# Designing a minibinder for a flavin reductase family protein

The target, a flavin reductase family protein from Flavimaribacter sediminis: MSDFRLAMRGLCQTVGIVTTVDRGQCRGMTASSITSVSMDPPSVLVSVNKDASIHSAITSSRRFSVNFLSDVQEDLSRIFSSEIPGEERFLHGEWVKEDGCPPELVGALSVISCDLETTSTFATHTIFLGCVRTVRLSNAGYPLVYMQGRYHPLREKGAAA

The starting binder: MSDIEGLVRYFYKNGVDYSDADEYAERIYRHLRAAAIFNGEDVEEVDEDYEEMLDIIERIYGH

Folding the sequences together gives this model.
Amino acid sequence: MSDFRLAMRGLCQTVGIVTTVDRGQCRGMTASSITSVSMDPPSVLVSVNKDASIHSAITSSRRFSVNFLSDVQEDLSRIFSSEIPGEERFLHGEWVKEDGCPPELVGALSVISCDLETTSTFATHTIFLGCVRTVRLSNAGYPLVYMQGRYHPLREKGAAA
Amino acid sequence: MSDIEGLVRYFYKNGVDYSDADEYAERIYRHLRAAAIFNGEDVEEVDEDYEEMLDIIERIYGH
């Protein structure tokens, strides 16, 4: 019990980039409010500010992907939470862009592709519930974590190779 | 003003049990409250939405 409470201290959150494509325009945003839901099919909940440009893009396209970042992708997390305009963000990092499919990040820890099933509004945010289509796992790395306003790599420094 | 009931009914119809629905509500609440604090926004509205969600969960799940 006490070890569990210690582990939950600090409210660690895995960091991802939520992406979509709407009428040929890619949109993406850094998010840390991603929750898995045990349903059939498996689902995820993502919280998006109603004023974010990706909000209307997901609502219209009814598709999104969640790209969970590794500890070496902090720069991408900062780009996708910056003032850089929507599609210009995708000049950073390497993205697989297939027709009609949300962009998928090369080198991400994992990628979850979703169909938008339903939405719910909480104050200034909309919760998007996505039903999982595909999951792609990487053999790479450790997760990027966000806690108390700061990024924290979880990888311990290994022995010199 | 919020469509929280729609989300809870969707959970119920799709086999999410009571304890899981309660857990998901708490996770949503914690994330949104933290975001409100970080942005200097009104946490009371988030707190009220959470209480409403809990009431709806109790009603729909029959507890």
């Amino acid at each position: 019990m006490s070890d569990f409470r210690l582990a939950m201290r600090g409210l660690c959150q895995t960091v991802g980039i939520v992406t979509t494509v709407d009428r040929g325009q890619c949109r993406g945003m850094t998010a840390s409010s991603i929750t898995s839901v045990s349903m059939d099919p498996p689902s995820v909940l993502v919280s998006v500010n109603k004023d974010a440009s990706i909000h209307s893009a997901i609502t219209s396209s009814r598709r999104f992907s969640v790209n969970f970042l590794s500890d070496v992708q902090e720069d991408l997390s900062r780009i996708f939470s910056s003032e850089i305009p929507g599609e210009e963000r995708f000049l950073h990092g390497e993205w697989v862009k297939e027709d009609g499919c949300p962009p998928e990040l090369v080198g991400a820890l994992s990628v979850i592709s979703c169909d938008l099933e339903t939405t719910s509004t909480f104050a200034t945010h909309t919760i998007f519930l996505g039903c999982v289509r595909t999951v792609r796992l990487s053999n790479a790395g450790y997760p990027l974590v966000y806690m108390q306003g700061r990024y924290h790599p979880l990888r311990e420094k290994g022995a010199a190779a | 003003m919020s469509d929280i009931e729609g989300l809870v009914r969707y959970f119920y119809k799709n086999g999410v049990d009571y304890s899981d629905a309660d857990e998901y509500a708490e996770r949503i609440y914690r994330h949104l409250r933290a975001a409100a604090i970080f942005n200097g926004e009104d946490v009371e509205e988030v707190d009220e939405d959470y209480e409403e969600m809990l009431d709806i969960i109790e009603r729909i799940y029959g507890h």

Every structure and outcome here comes from computer prediction, and none from a bench experiment.

1. Is Leu32→Lys/Glu41→Arg in the binder predicted to harm or help the complex? Harm it. Leu32, on the binder's second helix, rests against the target's Phe122 and His125, while Glu41, in a loop, only grazes target Thr124. The variant cannot be placed with confidence, possibly because charged lysine is a poor partner for those rings. The starting sequence remains the working design.

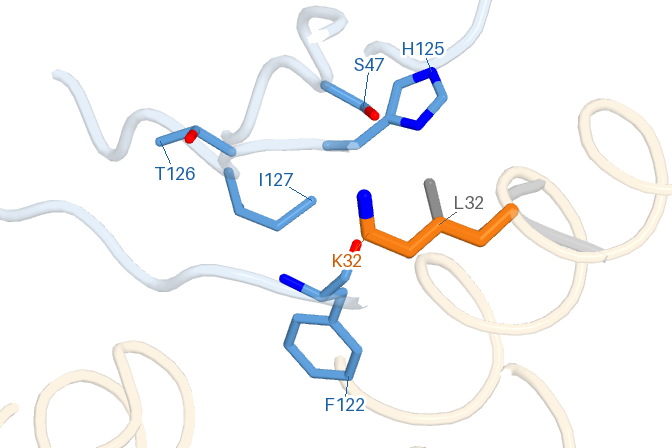
Leu32→Lys laid onto the earlier pose near target Phe122 and His125, with the old side chain gray, the new one orange and target residues blue. In every panel, a dashed line is a polar contact in that particular model; the discussion ignores those that don't recur across predictions.

2. Is Asp3→Arg/Leu7→Ile/Val46→Glu worth synthesizing for tighter binding? No, it is expected to bind much worse. On the first helix, Asp3 hydrogen-bonds with target Ser120 and Thr121, and Leu7 leans on Ser120; Val46, on the third, brushes target Ala123. No reliable pose emerges. A long arginine or a β-branched isoleucine may fit badly beside this strand.

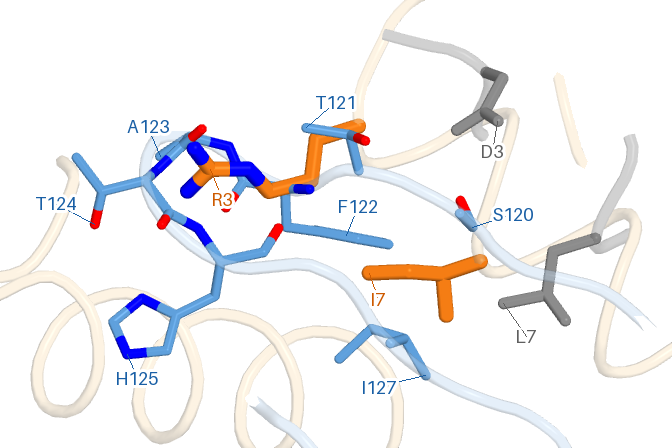
Asp3→Arg and Leu7→Ile laid onto the earlier pose near target Ser120, Thr121 and Phe122.

3. What is the verdict on Asn39→Asp/Val43→Ile? Favorable, with stronger predicted binding. Neither position, on the second and third helices respectively, keeps in touch with the target before or after. The new feature is binder Arg27 approaching target Arg9, a meeting of like charges, so the contacts do not explain the gain. Both replacements enter the working design.

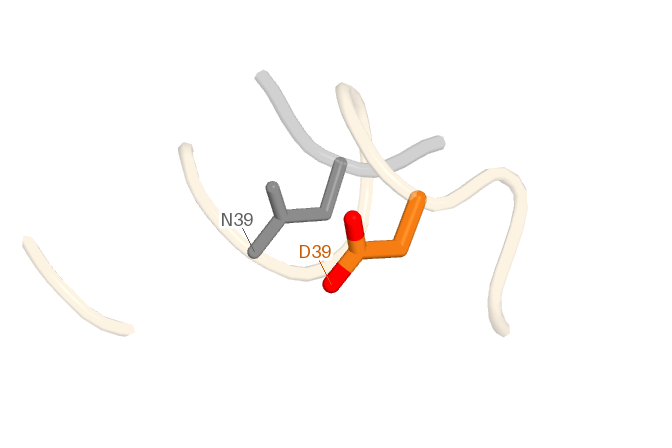
Asn39→Asp, with no target residue near enough to be drawn.

4. Is the His31→Trp variant a poorer binder than the working design? Yes, far poorer in the prediction. His31, on the second helix, hydrogen-bonds to target Gln13 and lies against Ser33 in a polar loop. With tryptophan the pose becomes uncertain, so in this sequence the larger ring apparently finds no settled fit. Histidine stays.

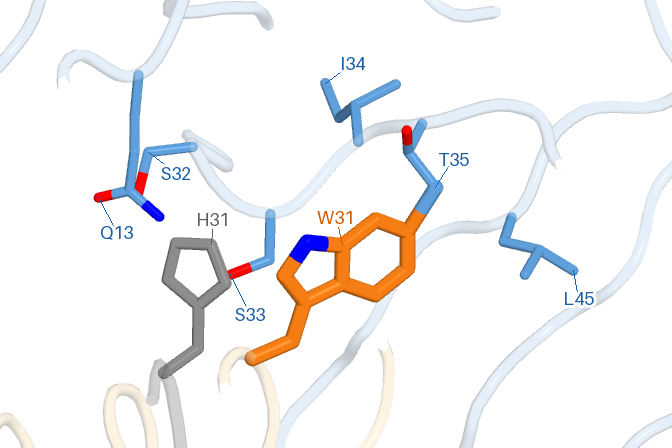
His31→Trp near target Gln13, Ser33 and Thr35.

5. Does Asn14→Asp/Glu23→Pro/Tyr24→Gly hurt or help? It hurts the modelled complex badly, leaving no dependable pose. Asn14 sits against target Met39, Glu23 skims target Arg9, and Tyr24 covers target Val37 while hydrogen-bonding to the backbone of Ser38. Glycine removes that ring entirely, and both it and proline tend to weaken helices, so the second helix itself may suffer.

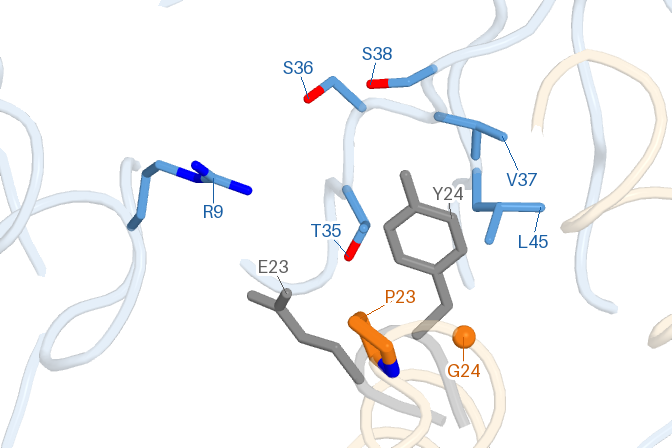
Tyr24→Gly and Glu23→Pro laid onto the earlier pose near target Arg9, Val37 and Ser38.

6. Would Gly6→Arg be worth making for a tighter grip? Probably not, as computed binding looks unchanged. Gly6, on the first helix, makes no lasting contact, whereas arginine hydrogen-bonds to target Thr118 and the backbone of Thr119. Such bonds may barely repay the cost of displacing water and pinning down a flexible side chain. Glycine is kept.

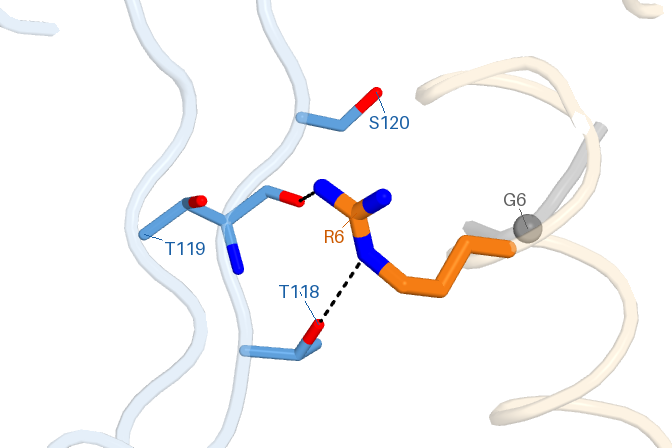
Arg in place of Gly6, beside target Thr118, Thr119 and Ser120.

7. How does Phe11→Trp/Leu32→Asn fare? Unfavorably, with much weaker predicted binding and no trustworthy pose. Phe11, on the first helix, nestles against target Val37 and Leu45, where tryptophan may be too large. Asparagine, meanwhile, offers target Phe122 a polar amide in place of leucine's hydrocarbon. Either could be responsible.

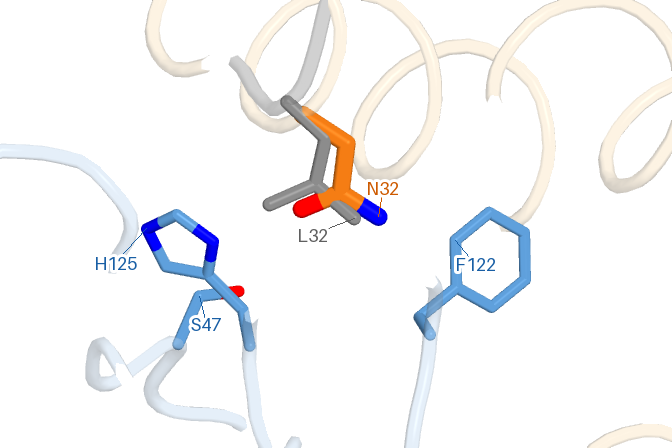
Leu32→Asn laid onto the earlier pose near target Phe122 and His125.

8. Does Leu7→Glu/Ile28→Val/Leu32→Met bind more poorly than the working design? Yes, it is predicted to be far poorer, and its placement is unclear. Leu7 meets target Ser120 and Leu129, Ile28 fits against target Leu45, Phe122 and Ile127, and Leu32 adjoins that same Phe122. Adding a charge, shortening a side chain and making another more flexible could each loosen this largely nonpolar core.

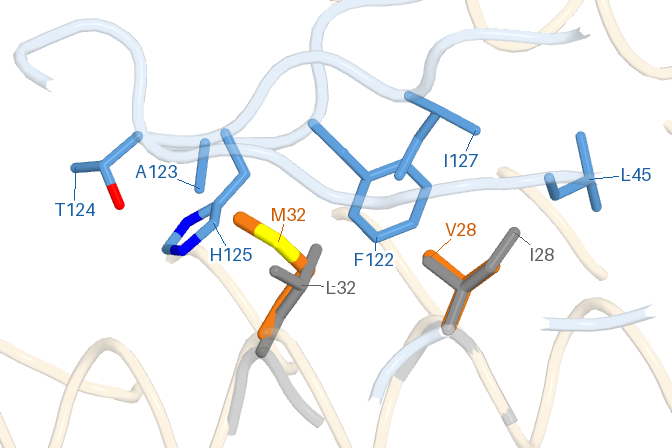
Leu32→Met and Ile28→Val laid onto the earlier pose near target Leu45, Phe122 and Ile127.

9. Is Phe11→Asp/Gly15→Phe/Arg27→Met harmful or helpful? Very harmful in the model, which finds no convincing pose. Aspartate puts a charge where Phe11 met target Val37 and Leu45. Gly15 has no regular target partner, though its flexibility may serve the binder's loop. Methionine removes Arg27's like-charge encounter with target Arg9, but also replaces the side chain resting on Thr35.

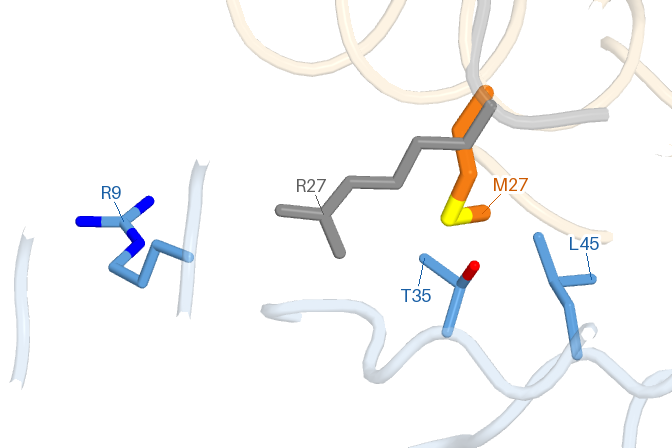
Arg27→Met laid onto the earlier pose near target Arg9, Thr35 and Leu45.

10. Does Tyr10→Trp/Arg27→Ile merit synthesis as a tighter binder? No, it is expected to bind far worse. Tyr10, on the first helix, lies across target Met39, Glu117 and Leu129. The variant's position is unresolved; tryptophan may crowd that site, or isoleucine may be a poor substitute for arginine beside target Thr35.

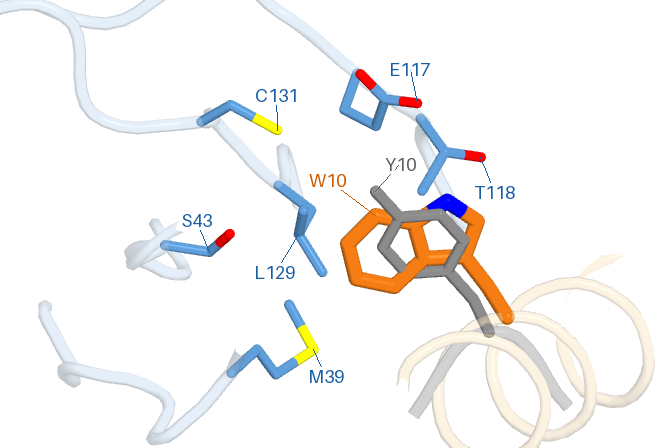
Tyr10→Trp near target Met39, Glu117 and Leu129.

11. What is the verdict on Gly15→Gln/Glu23→Thr/Tyr24→Lys? Unfavorable: predicted binding falls sharply and the pose is in doubt. Gly15 and Glu23 have little or no target contact to lose. Lysine, though, cannot copy Tyr24's flat ring over target Val37, which makes it a plausible culprit, if an unproven one.

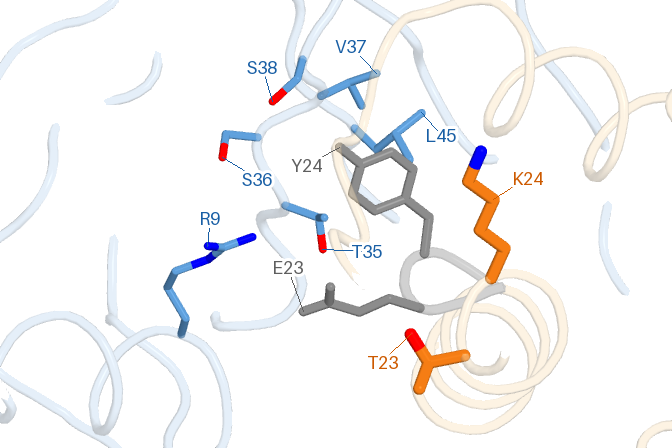
Tyr24→Lys and Glu23→Thr laid onto the earlier pose near target Arg9, Val37 and Ser38.

12. Is Asp3→Gln/Ile4→Phe a weaker binder than the working design? Yes, much weaker by prediction, with no secure pose. Asp3 holds the start of the first helix against target Ser120 and Thr121, and Ile4 touches target Phe122. Both replacements are larger and might push the binder's backbone out of hydrogen-bonding range.

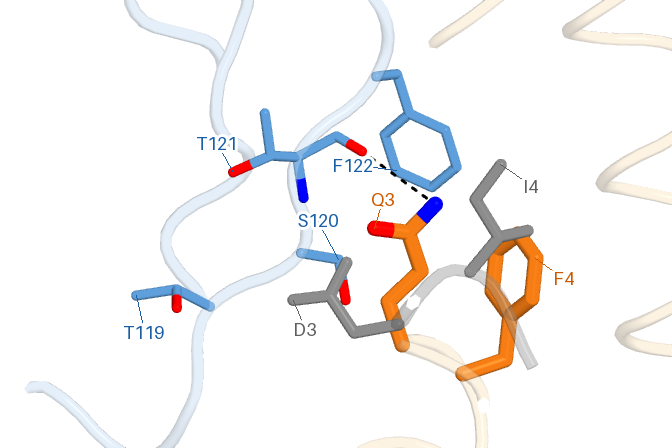
Asp3→Gln and Ile4→Phe near target Ser120, Thr121 and Phe122.

13. Does Arg27→Leu/Asp49→Glu harm or help the complex? It is predicted to harm it. Asp49, on the third helix, touches target Phe122 and hydrogen-bonds to the backbone of Ala123. Glutamate moves the charge farther out, while leucine removes the arginine beside target Thr35. With the pose uncertain, their effects cannot be separated.

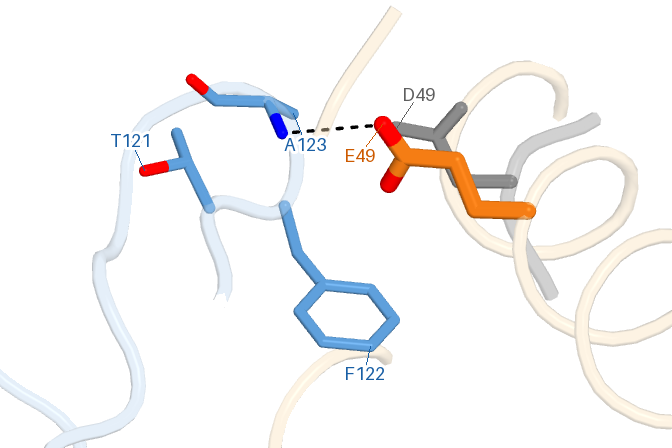
Asp49→Glu near target Thr121, Phe122 and Ala123.

14. Is Met1→Arg/Tyr24→Phe/Arg27→Tyr worth making for tighter binding? No, the computed binding is far worse and the placement unreliable. Met1 only brushes target Thr121. Phenylalanine keeps Tyr24's ring but lacks the hydroxyl for bonding to target Ser38, and tyrosine puts a rigid ring where flexible Arg27 met target Thr35. Either change could matter.

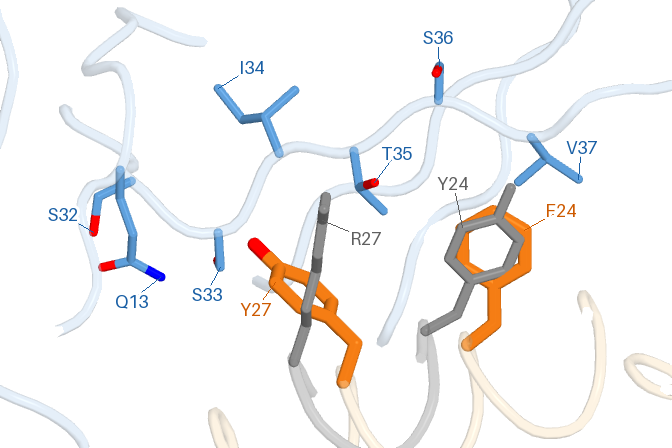
Tyr24→Phe and Arg27→Tyr near target Thr35, Ser36 and Val37.

15. Where does Asp3→Ser/Glu26→Leu/His31→Trp land? On the favorable side, with stronger predicted binding. Ser3 preserves aspartate's contacts with target Ser120 and Thr121, and position 26 stays clear of the target. Trp31 gives up the bond to target Gln13 but spreads across Ser33, Ile34, Thr35, Leu45, Ser47 and Ile127. Binder Tyr24 gains a hydrogen bond to target Ser38, and binder Arg27 gains one to Thr35. Since tryptophan alone fared badly in round 4, its fit seems to depend on one or both companions, though the contacts do not show how. All three replacements are carried forward.

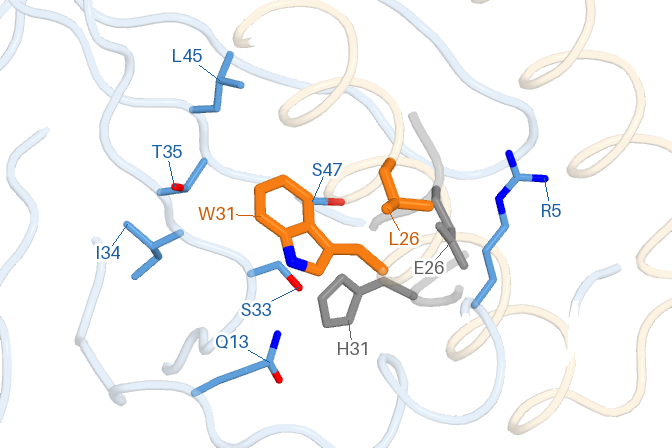
His31→Trp and Glu26→Leu near target Ser33, Thr35, Leu45 and Ser47.

16. Is Ile28→Met/Trp31→Gln/Ala35→Ser a poorer binder than the working design? Yes, it is modelled as poorer. Met28 retains target Phe122 and Ile127 and adds Leu45, while Ser35, like alanine, just skims target His125. Gln31 hydrogen-bonds to target Thr35 and the backbone of Ile34 but loses Leu45, Ser47 and Ile127. The binder shifts: its Glu41 bonds to target Thr124, while its Tyr24 and Arg27 lose their newly gained bonds. The added polar contacts seem not to make up for these losses, and the variant is dropped.

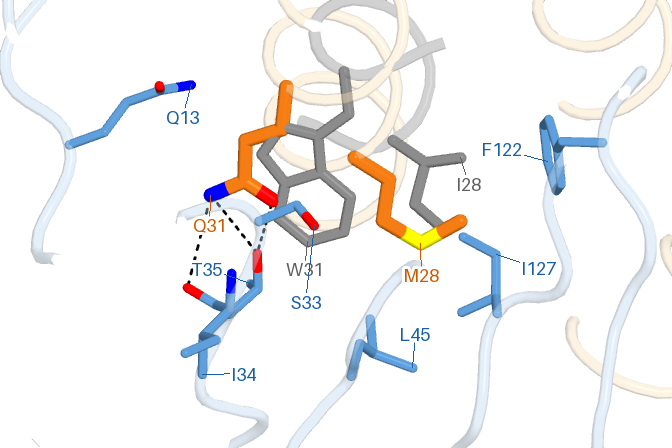
Trp31→Gln and Ile28→Met near target Thr35, Leu45, Phe122 and Ile127.

17. Is Asp49→Gln harmful or helpful? Helpful, by a large predicted margin. In the working design, Asp49 now only grazes target Phe122 and Ala123. Glutamine settles against Phe122 and hydrogen-bonds to the Ala123 backbone, restoring contacts aspartate made earlier, and binder Phe11 picks up target Met39. Extra reach without a charge probably suits this spot beside an aromatic ring; equally long but charged glutamate was tried only alongside another replacement. Gln49 is kept.

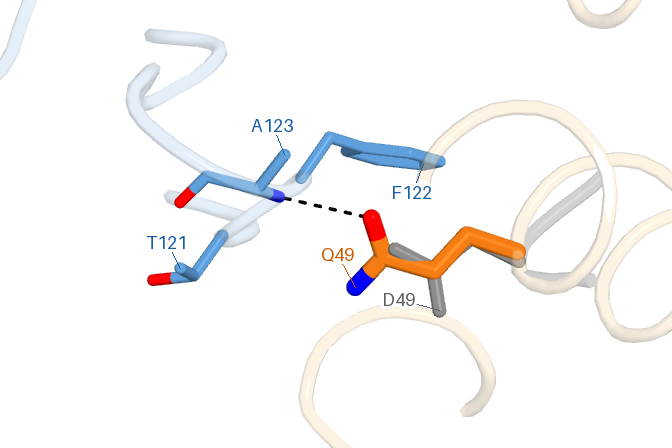
Asp49→Gln beside target Thr121, Phe122 and Ala123.

The best design overall carries Asp3→Ser/Glu26→Leu/His31→Trp/Asn39→Asp/Val43→Ile/Asp49→Gln. It has a confidently modelled interface and is predicted to bind far better than the start.

Its sequence: MSSIEGLVRYFYKNGVDYSDADEYALRIYRWLRAAAIFDGEDIEEVDEQYEEMLDIIERIYGH

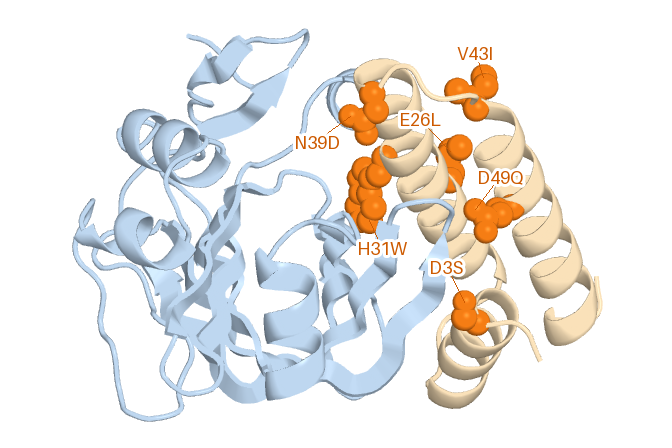
The whole final complex, with the target pale blue, the binder pale orange and side chains that differ from the start as orange spheres.

The predictions favor a binder that covers this target's nonpolar strand residues and hydrogen-bonds around their edges. Target Phe122 is the hub, surrounded by binder Ile4, Ile28, Leu32, Met53 and the long, neutral Gln49. The target's Val37, Met39, Leu45 and Leu129 are covered by the aromatic rings of binder Tyr10, Phe11 and Tyr24. A broad tryptophan at binder position 31 spans target Ser33 to Ile127, though it is favored only in the sequence that also has Ser3 and Leu26. At the edges, a small residue at binder position 3 suits target Ser120 and Thr121, Tyr24's hydroxyl suits target Ser38, and Arg27 suits target Thr35.

The predictions disfavor variants with charged or polar residues at binder positions 7, 11 and 32, tryptophan at 10 or 11, proline and glycine at 23 and 24, or any substitute tried for Tyr24 or Arg27. Those replacements all came in groups, so each warning is provisional. Extra hydrogen bonds alone are no guarantee of a predicted gain; the clearest improvement comes from an uncharged side chain that pairs one with close packing against target Phe122.